# Shaping a minibinder for SUMO

The target is a small ubiquitin-related modifier (SUMO) from Lophotrochozoa, one of a family of proteins that cells attach to other proteins to regulate them.

Target sequence: MTDKETKDVKPNTDHVNLRVSNQDGSSVTFKIKKHASLKKLMNAYCAREGIDMNAVKFRFDGVPLNPEDTAADLNMEDDDTIDVFQNQTGGGLVEAC

The binder is a 68-residue miniprotein that starts as: SIFLRRRFIRFRGRNYIVDAYREGSRVWYGLYRDVNGRADDDNTLIAIPAVASDDAAVRIFRAVLAAQ

Here is the predicted structure of the unmutated complex.
Amino acid sequence: MTDKETKDVKPNTDHVNLRVSNQDGSSVTFKIKKHASLKKLMNAYCAREGIDMNAVKFRFDGVPLNPEDTAADLNMEDDDTIDVFQNQTGGGLVEAC
Amino acid sequence: SIFLRRRFIRFRGRNYIVDAYREGSRVWYGLYRDVNGRADDDNTLIAIPAVASDDAAVRIFRAVLAAQ
């Protein structure tokens, strides 16, 4: 049996499943690359829920997340949970004028 | 996983692929960069769980692309 181009690569560890859980106990799972900015996940969650990203904060293990963070930076693993909270003082001065 | 349907998004001069696929009993939607008519694991941008419809998934993905 001759070797063909091996697409028989190890399990795909470039991606991670991350659960996003809100204060009501609802959760949604997203798949992203470990080295991708979590901005995509945050925007997808907010778009799905119809909320402004500036109106909420995301936390992992109690620590605030920034949009430029990656799952790899924070050593996130499959099925880890990101928590979403309402801002206590709101997004501040989001005045149209 | 089992492929179900494919949609396309054109955004800011670039083409993207949206694939609906089943993984177990759950339907997922993946957003991919369209590289020469191909979508593979290297092109994956994000995947989300099933939403109300294919159109809802496309709307969410357009919002993700617009916010970048």

The site includes a target strand running from Val28 to Lys33, the neighbouring helix from Lys39 to Arg48, and nearby His15. Every structure and outcome here is computed rather than measured. All swaps are in the binder, and each round is made from, and compared with, the best design so far.

## Round 1

Q: Binder Glu23 forms a salt bridge with the target's Lys31. Does histidine in place of Glu23 improve complementarity?

A: No, predicted binding is about unchanged, and the starting design stays. Histidine makes no steady target contact, so the salt bridge seems dispensable.

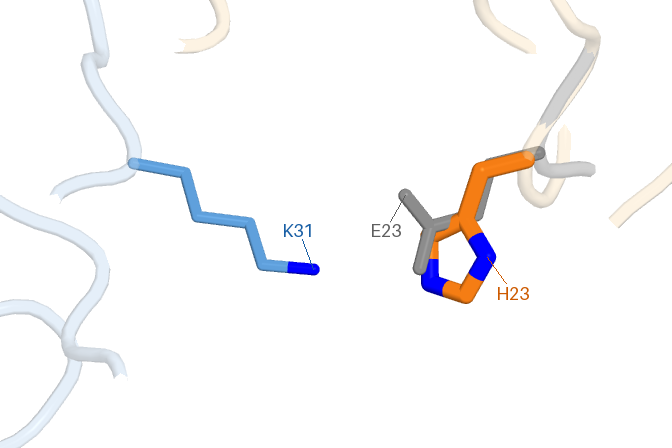
Histidine in place of Glu23 near target Lys31, with the old side chain gray, the new one orange and target residues blue. The close-ups each come from a single predicted structure, whose polar contacts are dashed; the text goes by what most predictions agree on, which may be fewer bonds.

## Round 2

Q: Binder Trp28 rests on target Thr29 and Lys31, Ile48 lies against target Phe30, and Ala50 grazes target Arg48. How is binding affected by arginine in place of Trp28, threonine in place of Ile48 and glycine in place of Ala50?

A: Very negatively, in the prediction, which finds no reliable placement for the binder. Losing nonpolar surface and adding positive charge near target Lys31 could both hurt, but the swaps cannot be separated.

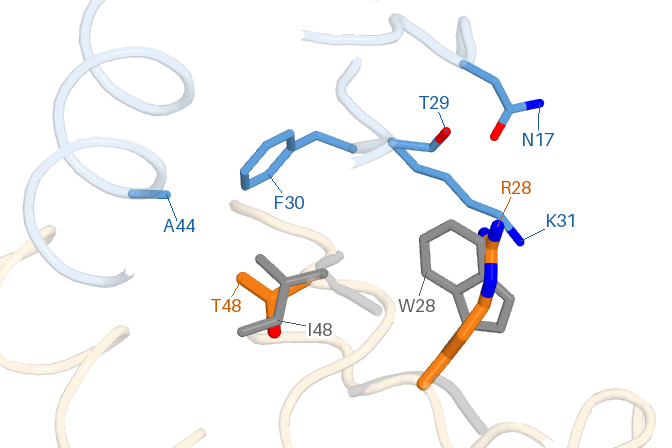
Arginine in place of Trp28 and threonine in place of Ile48, overlaid on the earlier pose near target Thr29, Phe30 and Lys31.

## Round 3

Q: Thr44, in a binder loop, touches the target's His15. Does methionine in place of Thr44 improve on the best design so far?

A: Yes, predicted binding improves greatly, and the swap is carried forward. Methionine keeps the contact with target His15 and reaches target Lys31 and Ile32. Binder Asp41 also settles against target His15, gaining a backbone hydrogen bond. The long, flexible, nonpolar side chain probably covers surface that threonine cannot reach.

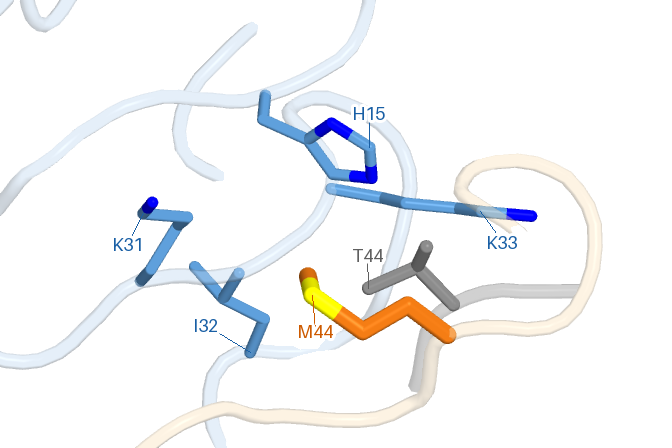
Methionine in place of Thr44, with target His15, Lys31, Ile32 and Lys33.

## Round 4

Q: Pro49, on the binder's fourth strand, sits against target Val28 and Thr29. True or false: alanine in place of Pro49 changes binding very little.

A: False; predicted binding deteriorates sharply, leaving no dependable pose. Proline's ring restrains the backbone, which may matter in this particular sequence, though the contacts cannot confirm it.

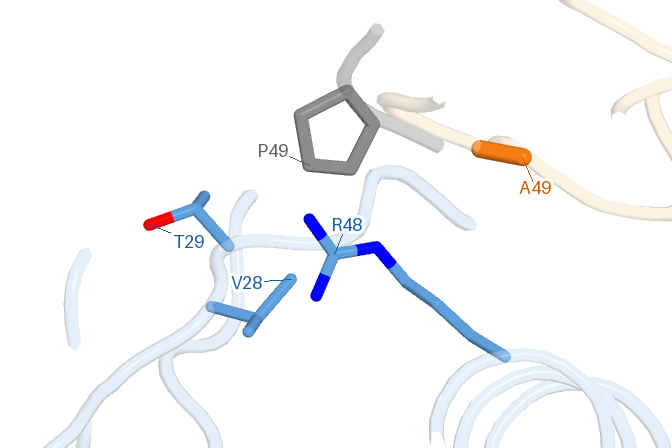
Alanine in place of Pro49, overlaid on the earlier pose near target Val28, Thr29 and Arg48.

## Round 5

Q: Along that strand, Leu45 touches target Lys40, Ala47 pairs its backbone with target Lys31, and Ile48 meets target Phe30. Do threonine in place of Leu45, serine in place of Ala47 and leucine in place of Ile48 improve the fit?

A: No, modelled binding is far worse. Each new residue keeps its partner, and binder Ile46 gains target Phe30. However, binder Asp41 leaves target His15 and binder Met44 loses target Lys31. Together, the swaps may unsettle the loop just before the strand.

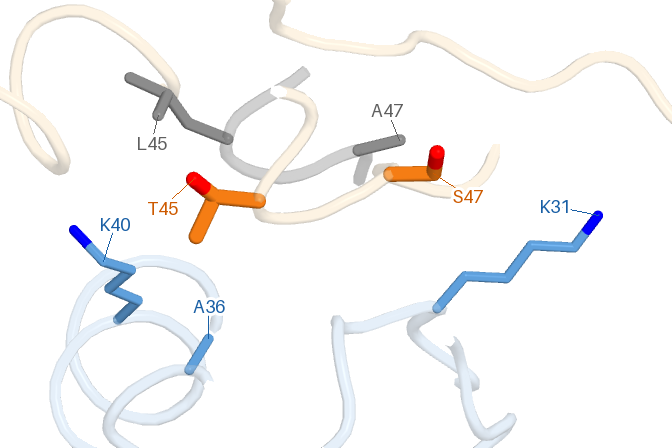
Threonine in place of Leu45 and serine in place of Ala47, with target Lys31 and Lys40.

## Round 6

Q: Binder Leu45 leans on the target's Lys40. How is binding affected by phenylalanine in place of Leu45 alone?

A: Negatively, and by a large predicted margin. The ring still meets target Lys40, but binder Ile46 loses that residue and binder Met44 loses target Ile32. The extra bulk probably pushes its neighbours out of position.

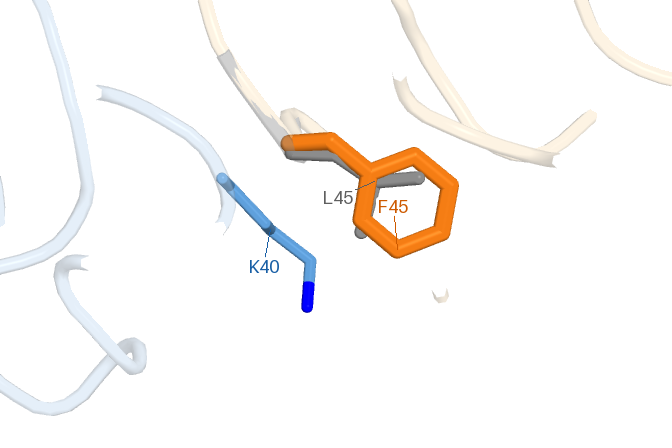
Phenylalanine in place of Leu45, beside target Lys40.

## Round 7

Q: Binder Glu23 still pairs with target Lys31. Does tyrosine in place of Glu23 bind better than the best design so far?

A: No, predicted binding declines. Tyrosine finds no lasting partner, although binder Ile46 gains target Phe30 and binder Ala50 gains a backbone hydrogen bond to target Arg48. Histidine gave up the same salt bridge without clear cost, so the contacts leave this decline unexplained.

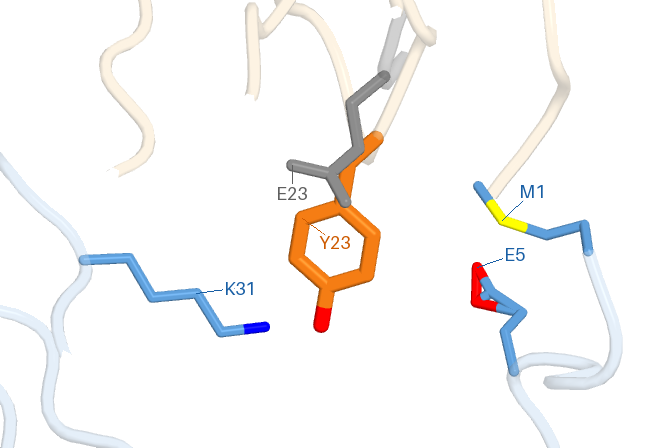
Tyrosine in place of Glu23, with target Met1, Glu5 and Lys31.

## Round 8

Q: Binder Glu23 bridges to target Lys31. On the binder's helix, Val64 touches target Lys40, Asn43 and Ala44, and Ala67 touches target Asn43. True or false: alanine in place of Glu23, threonine in place of Val64 and glutamate in place of Ala67 change binding very little.

A: False; computed binding deteriorates greatly. The salt bridge goes, and binder Pro49 loses target Val28. Threonine keeps valine's partners, glutamate adds a backbone hydrogen bond with target Asn43, and the gains seen in round 7 recur. Putting polar groups between the helices may be costly, but no swap is isolated.

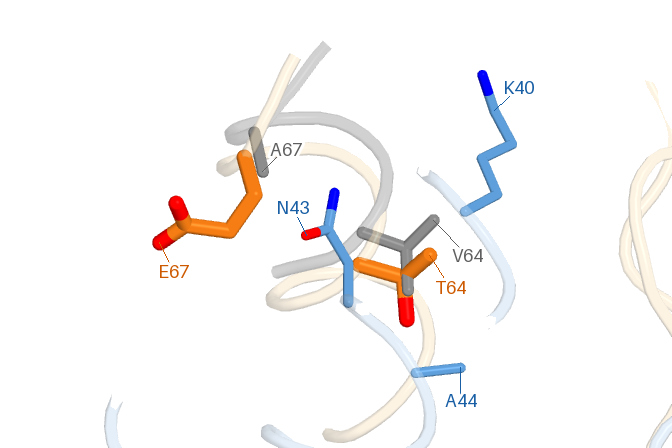
Threonine in place of Val64 and glutamate in place of Ala67, with target Lys40, Asn43 and Ala44.

## Round 9

Q: Arg33, on the binder's third strand, has no steady target contact. Does leucine in place of Arg33 improve complementarity?

A: No, predicted binding is essentially unchanged, and the swap is not kept. Leucine also stays clear of the target, which probably explains the tolerance.

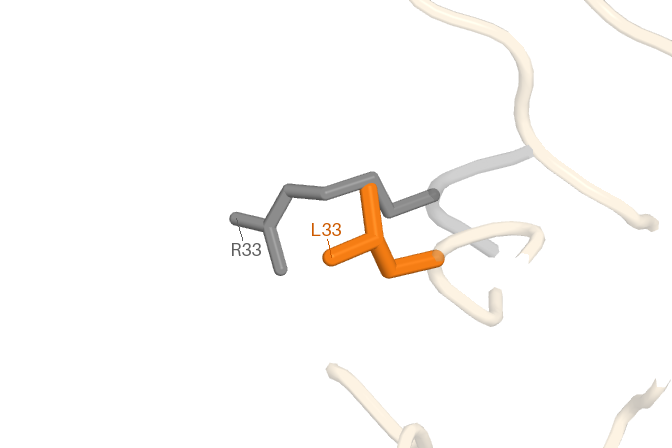
Leucine in place of Arg33, with no target residue close enough to draw.

## Round 10

Q: Binder Arg26 brushes target Thr29, Ile46 sits against target Lys40 and Leu41, and Val64 meets target Lys40, Asn43 and Ala44. How is binding affected by histidine in place of Arg26, valine in place of Ile46 and isoleucine in place of Val64?

A: Very negatively, with no trustworthy pose predicted. Shortening one nonpolar side chain while lengthening another may spoil the fit against the target helix, though the histidine could also contribute.

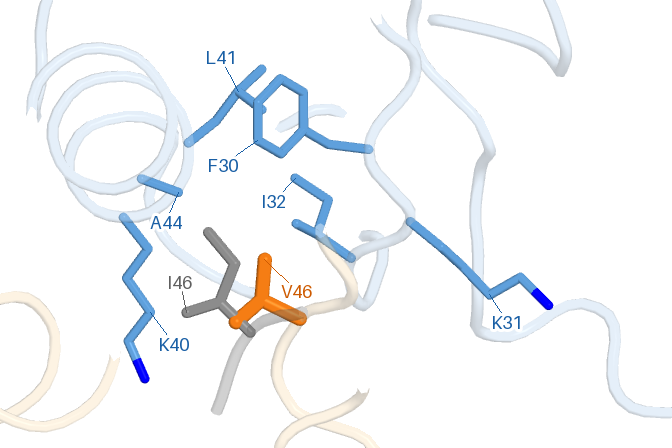
Valine in place of Ile46, with target Phe30, Ile32, Lys40 and Leu41.

## Round 11

Q: Binder Phe8 has no steady target contact, Pro49 rests on target Val28 and Thr29, and Ala50 skims target Arg48. Do arginine in place of Phe8, alanine in place of Pro49 and glycine in place of Ala50 improve on the best design so far?

A: Yes, predicted binding improves, and all three swaps are carried forward. Arg8 makes no steady contact, but Ala49 forms a backbone-to-backbone hydrogen bond with target Thr29, and Gly50 a backbone hydrogen bond with target Arg48. Binder Arg26 also hydrogen-bonds to target Thr29, while binder Ile46 and Ile48 gain target Phe30 and Val28, respectively.

Alanine has the backbone NH that proline lacks, and flexible glycine may let the strand use it. Since the alanine alone fares badly in round 4, the credit belongs to the combination.

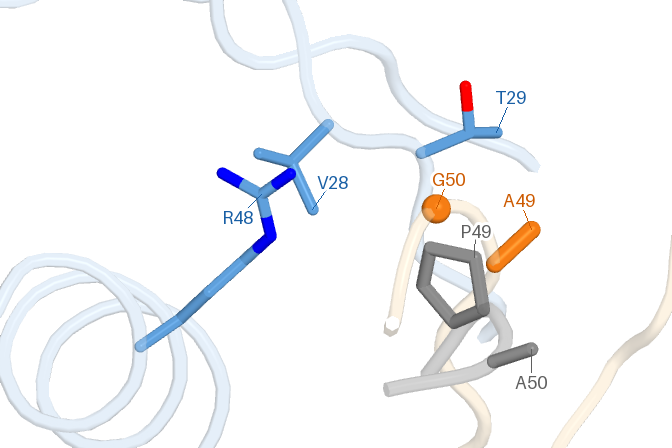
Alanine in place of Pro49 and glycine in place of Ala50, with target Val28, Thr29 and Arg48.

## Round 12

Q: Binder Ala67 touches the target's Asn43. True or false: glycine in place of Ala67 changes binding very little.

A: True, as modelled, so alanine stays. Glycine only grazes target Lys39 and Asn43, suggesting that alanine's methyl group adds little.

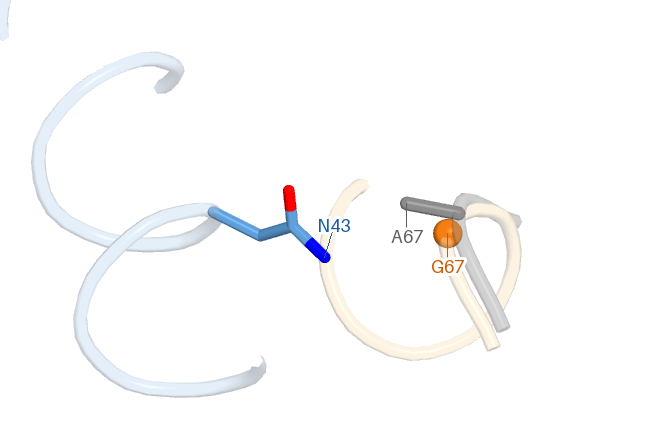
Glycine in place of Ala67, beside target Asn43.

## Round 13

Q: Binder Asp42 makes a backbone hydrogen bond with target Lys33. Does asparagine in place of Asp42 improve complementarity?

A: No, predicted binding holds about level, and aspartate stays. The bond survives, although binder Asp41 loses its backbone bond with target His15. The negative charge at position 42 appears unnecessary.

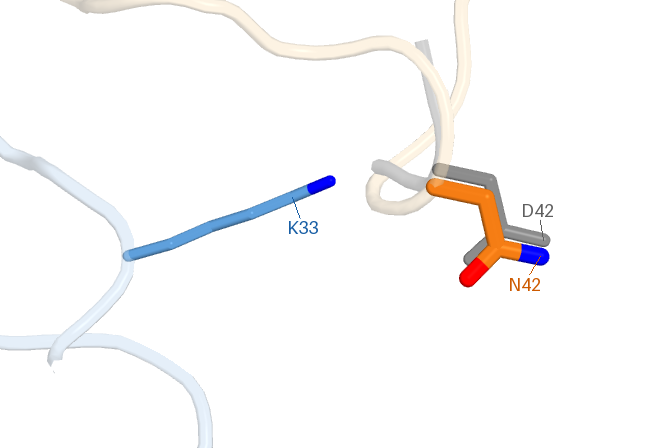
Asparagine in place of Asp42, beside target Lys33.

## Round 14

Q: Binder Arg26 hydrogen-bonds to the target's Thr29. How is binding affected by methionine in place of Arg26?

A: It isn't, really, according to the prediction, and arginine stays. Methionine has no steady target contact, so that hydrogen bond is probably a minor contributor.

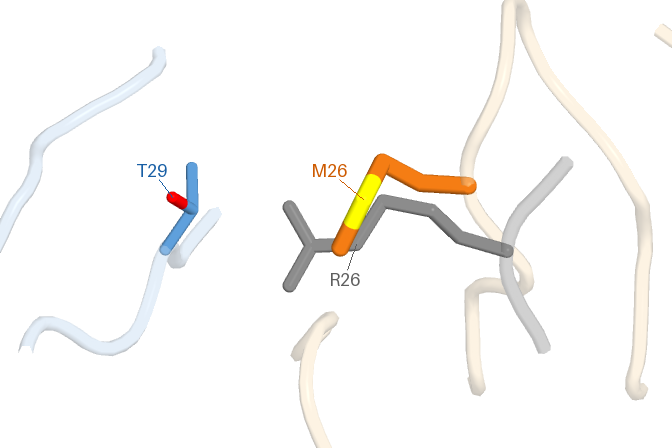
Methionine in place of Arg26, near target Thr29.

## Round 15

Q: The binder's own Asn43 only brushes target Lys33. Does aspartate in place of Asn43 improve on the best design so far?

A: No, predicted binding is on a par, and the swap is set aside. Binder Asp41 stops resting on target His15. The new aspartate remains at the fringe of target Lys33, perhaps too loosely placed to benefit from its charge.

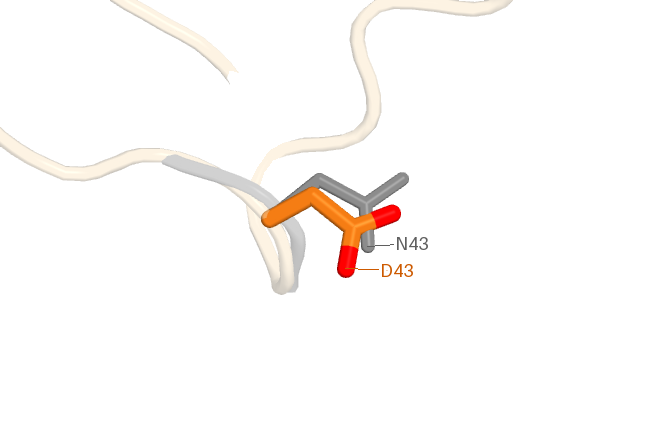
Aspartate in place of Asn43, with the old binder overlaid on the new pose and no target residue close enough to draw.

## Round 16

Q: Binder Arg26 bonds to target Thr29, while binder Asn43 and Val51 graze target Lys33 and Arg48, respectively. True or false: leucine in place of Arg26, lysine in place of Asn43 and glycine in place of Val51 change binding very little.

A: False; predicted binding deteriorates severely, and the binder has no convincing placement. Round 14 makes losing the arginine an unlikely sole cause. The new lysine may repel target Lys33, or a second consecutive glycine may loosen the loop.

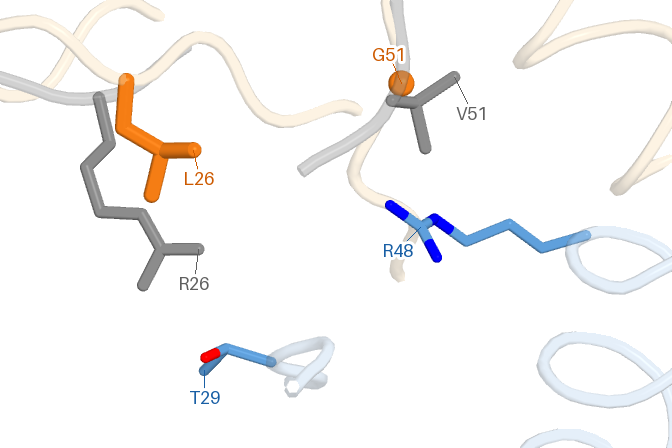
Leucine in place of Arg26 and glycine in place of Val51, overlaid on the earlier pose near target Thr29 and Arg48.

## Round 17

Q: Binder Ile46 nestles among target Phe30, Ile32, Lys40 and Leu41, while Ala49 and Gly50 make backbone bonds with target Thr29 and Arg48. Do tyrosine in place of Ile46, glycine in place of Ala49 and alanine in place of Gly50 improve the fit?

A: No, modelled binding is much worse, and no reliable pose emerges. Tyrosine may overfill the pocket, and moving the glycine may disturb the backbone pairing; this round cannot tell which.

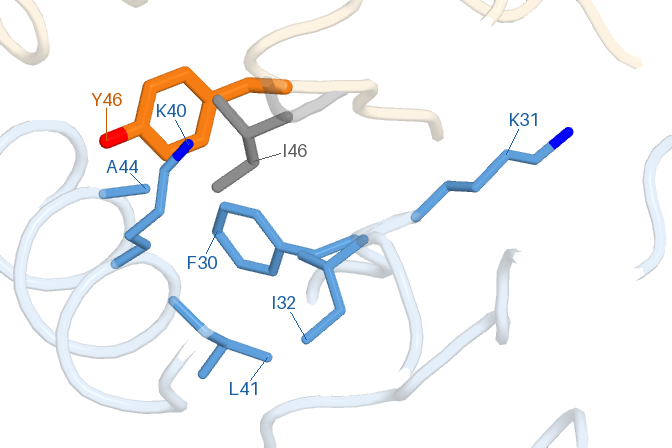
Tyrosine in place of Ile46, with target Phe30, Ile32, Lys40 and Leu41.

## Round 18

Q: Binder Ala49 pairs its backbone with the target's Thr29. How is binding affected by asparagine in place of Ala49?

A: Hardly at all, in the prediction, so alanine stays. Asparagine preserves the pairing, rests on target Thr29 and adds a side-chain bond to its backbone. Meanwhile, binder Arg26 loses target Thr29 and binder Trp28 loses target Lys31. Gains and losses may cancel.

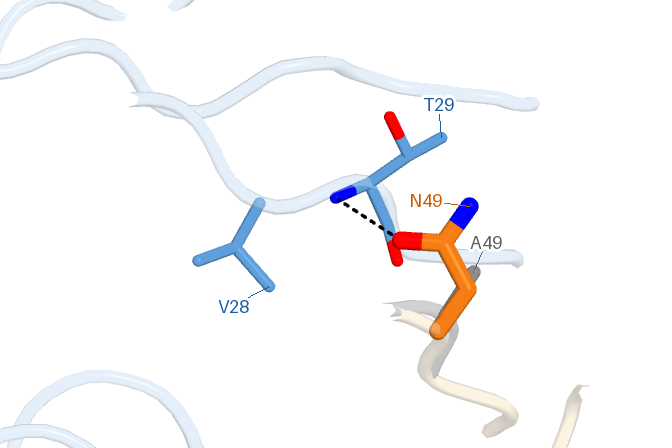
Asparagine in place of Ala49, with target Val28 and Thr29.

## Round 19

Q: Binder Arg26 bonds to target Thr29. Leu45 and Gln68 both touch target Lys40, the glutamine also through a hydrogen bond. Do lysine in place of Arg26, asparagine in place of Leu45 and glutamate in place of Gln68 improve on the best design so far?

A: No, predicted binding is comparable, and none is kept. Lysine retains the bond to target Thr29. Asparagine touches and hydrogen-bonds to target Lys40, and glutamate forms a salt bridge with it. Binder Ile46 loses target Leu41 and binder Val64 loses target Asn43, so looser packing may offset the polar gains.

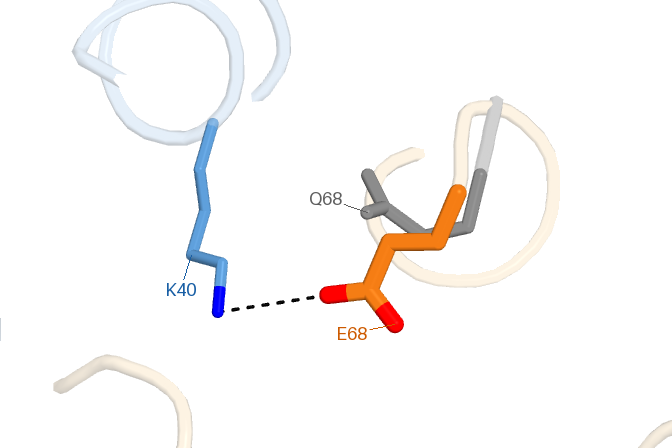
Glutamate in place of Gln68 near target Lys40, with the old binder overlaid on the new pose.

## What the target wants

The best design overall comes from round 11, carrying Met44 from round 3 along with Arg8, Ala49 and Gly50. Its interface is modelled with confidence, and it is predicted to bind far better than the start.

Final sequence: SIFLRRRRIRFRGRNYIVDAYREGSRVWYGLYRDVNGRADDDNMLIAIAGVASDDAAVRIFRAVLAAQ

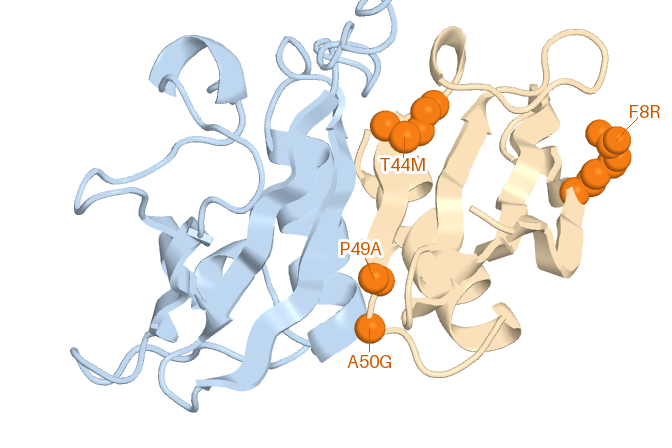
The whole final complex, with the target pale blue, the binder pale orange and side chains that differ from the start as orange spheres.

The predictions favor a binder strand that pairs with the target's strand, through binder Ala47 to target Lys31 and binder Ala49 to target Thr29. Position 49 accepts alanine or asparagine when Gly50 and Arg8 are present. The clearest single gain is a long, nonpolar methionine at binder position 44, reaching target His15, Lys31 and Ile32.

The favored design also keeps nonpolar side chains facing the target: Ile46 and Ile48 around target Phe30, Trp28 over the target strand, and Ile60 and Val64 against the target helix. Swaps at 28, 46, 48 and 64 fare badly, though always in groups, and Ile60 is untested.

Binder positions 26, 33, 42, 43 and 67 each tolerate the single swap tried, and extra hydrogen bonds or salt bridges do not reliably help. The predictions argue against phenylalanine at 45, tyrosine at 23, and alanine in place of Pro49 without its accompanying swaps.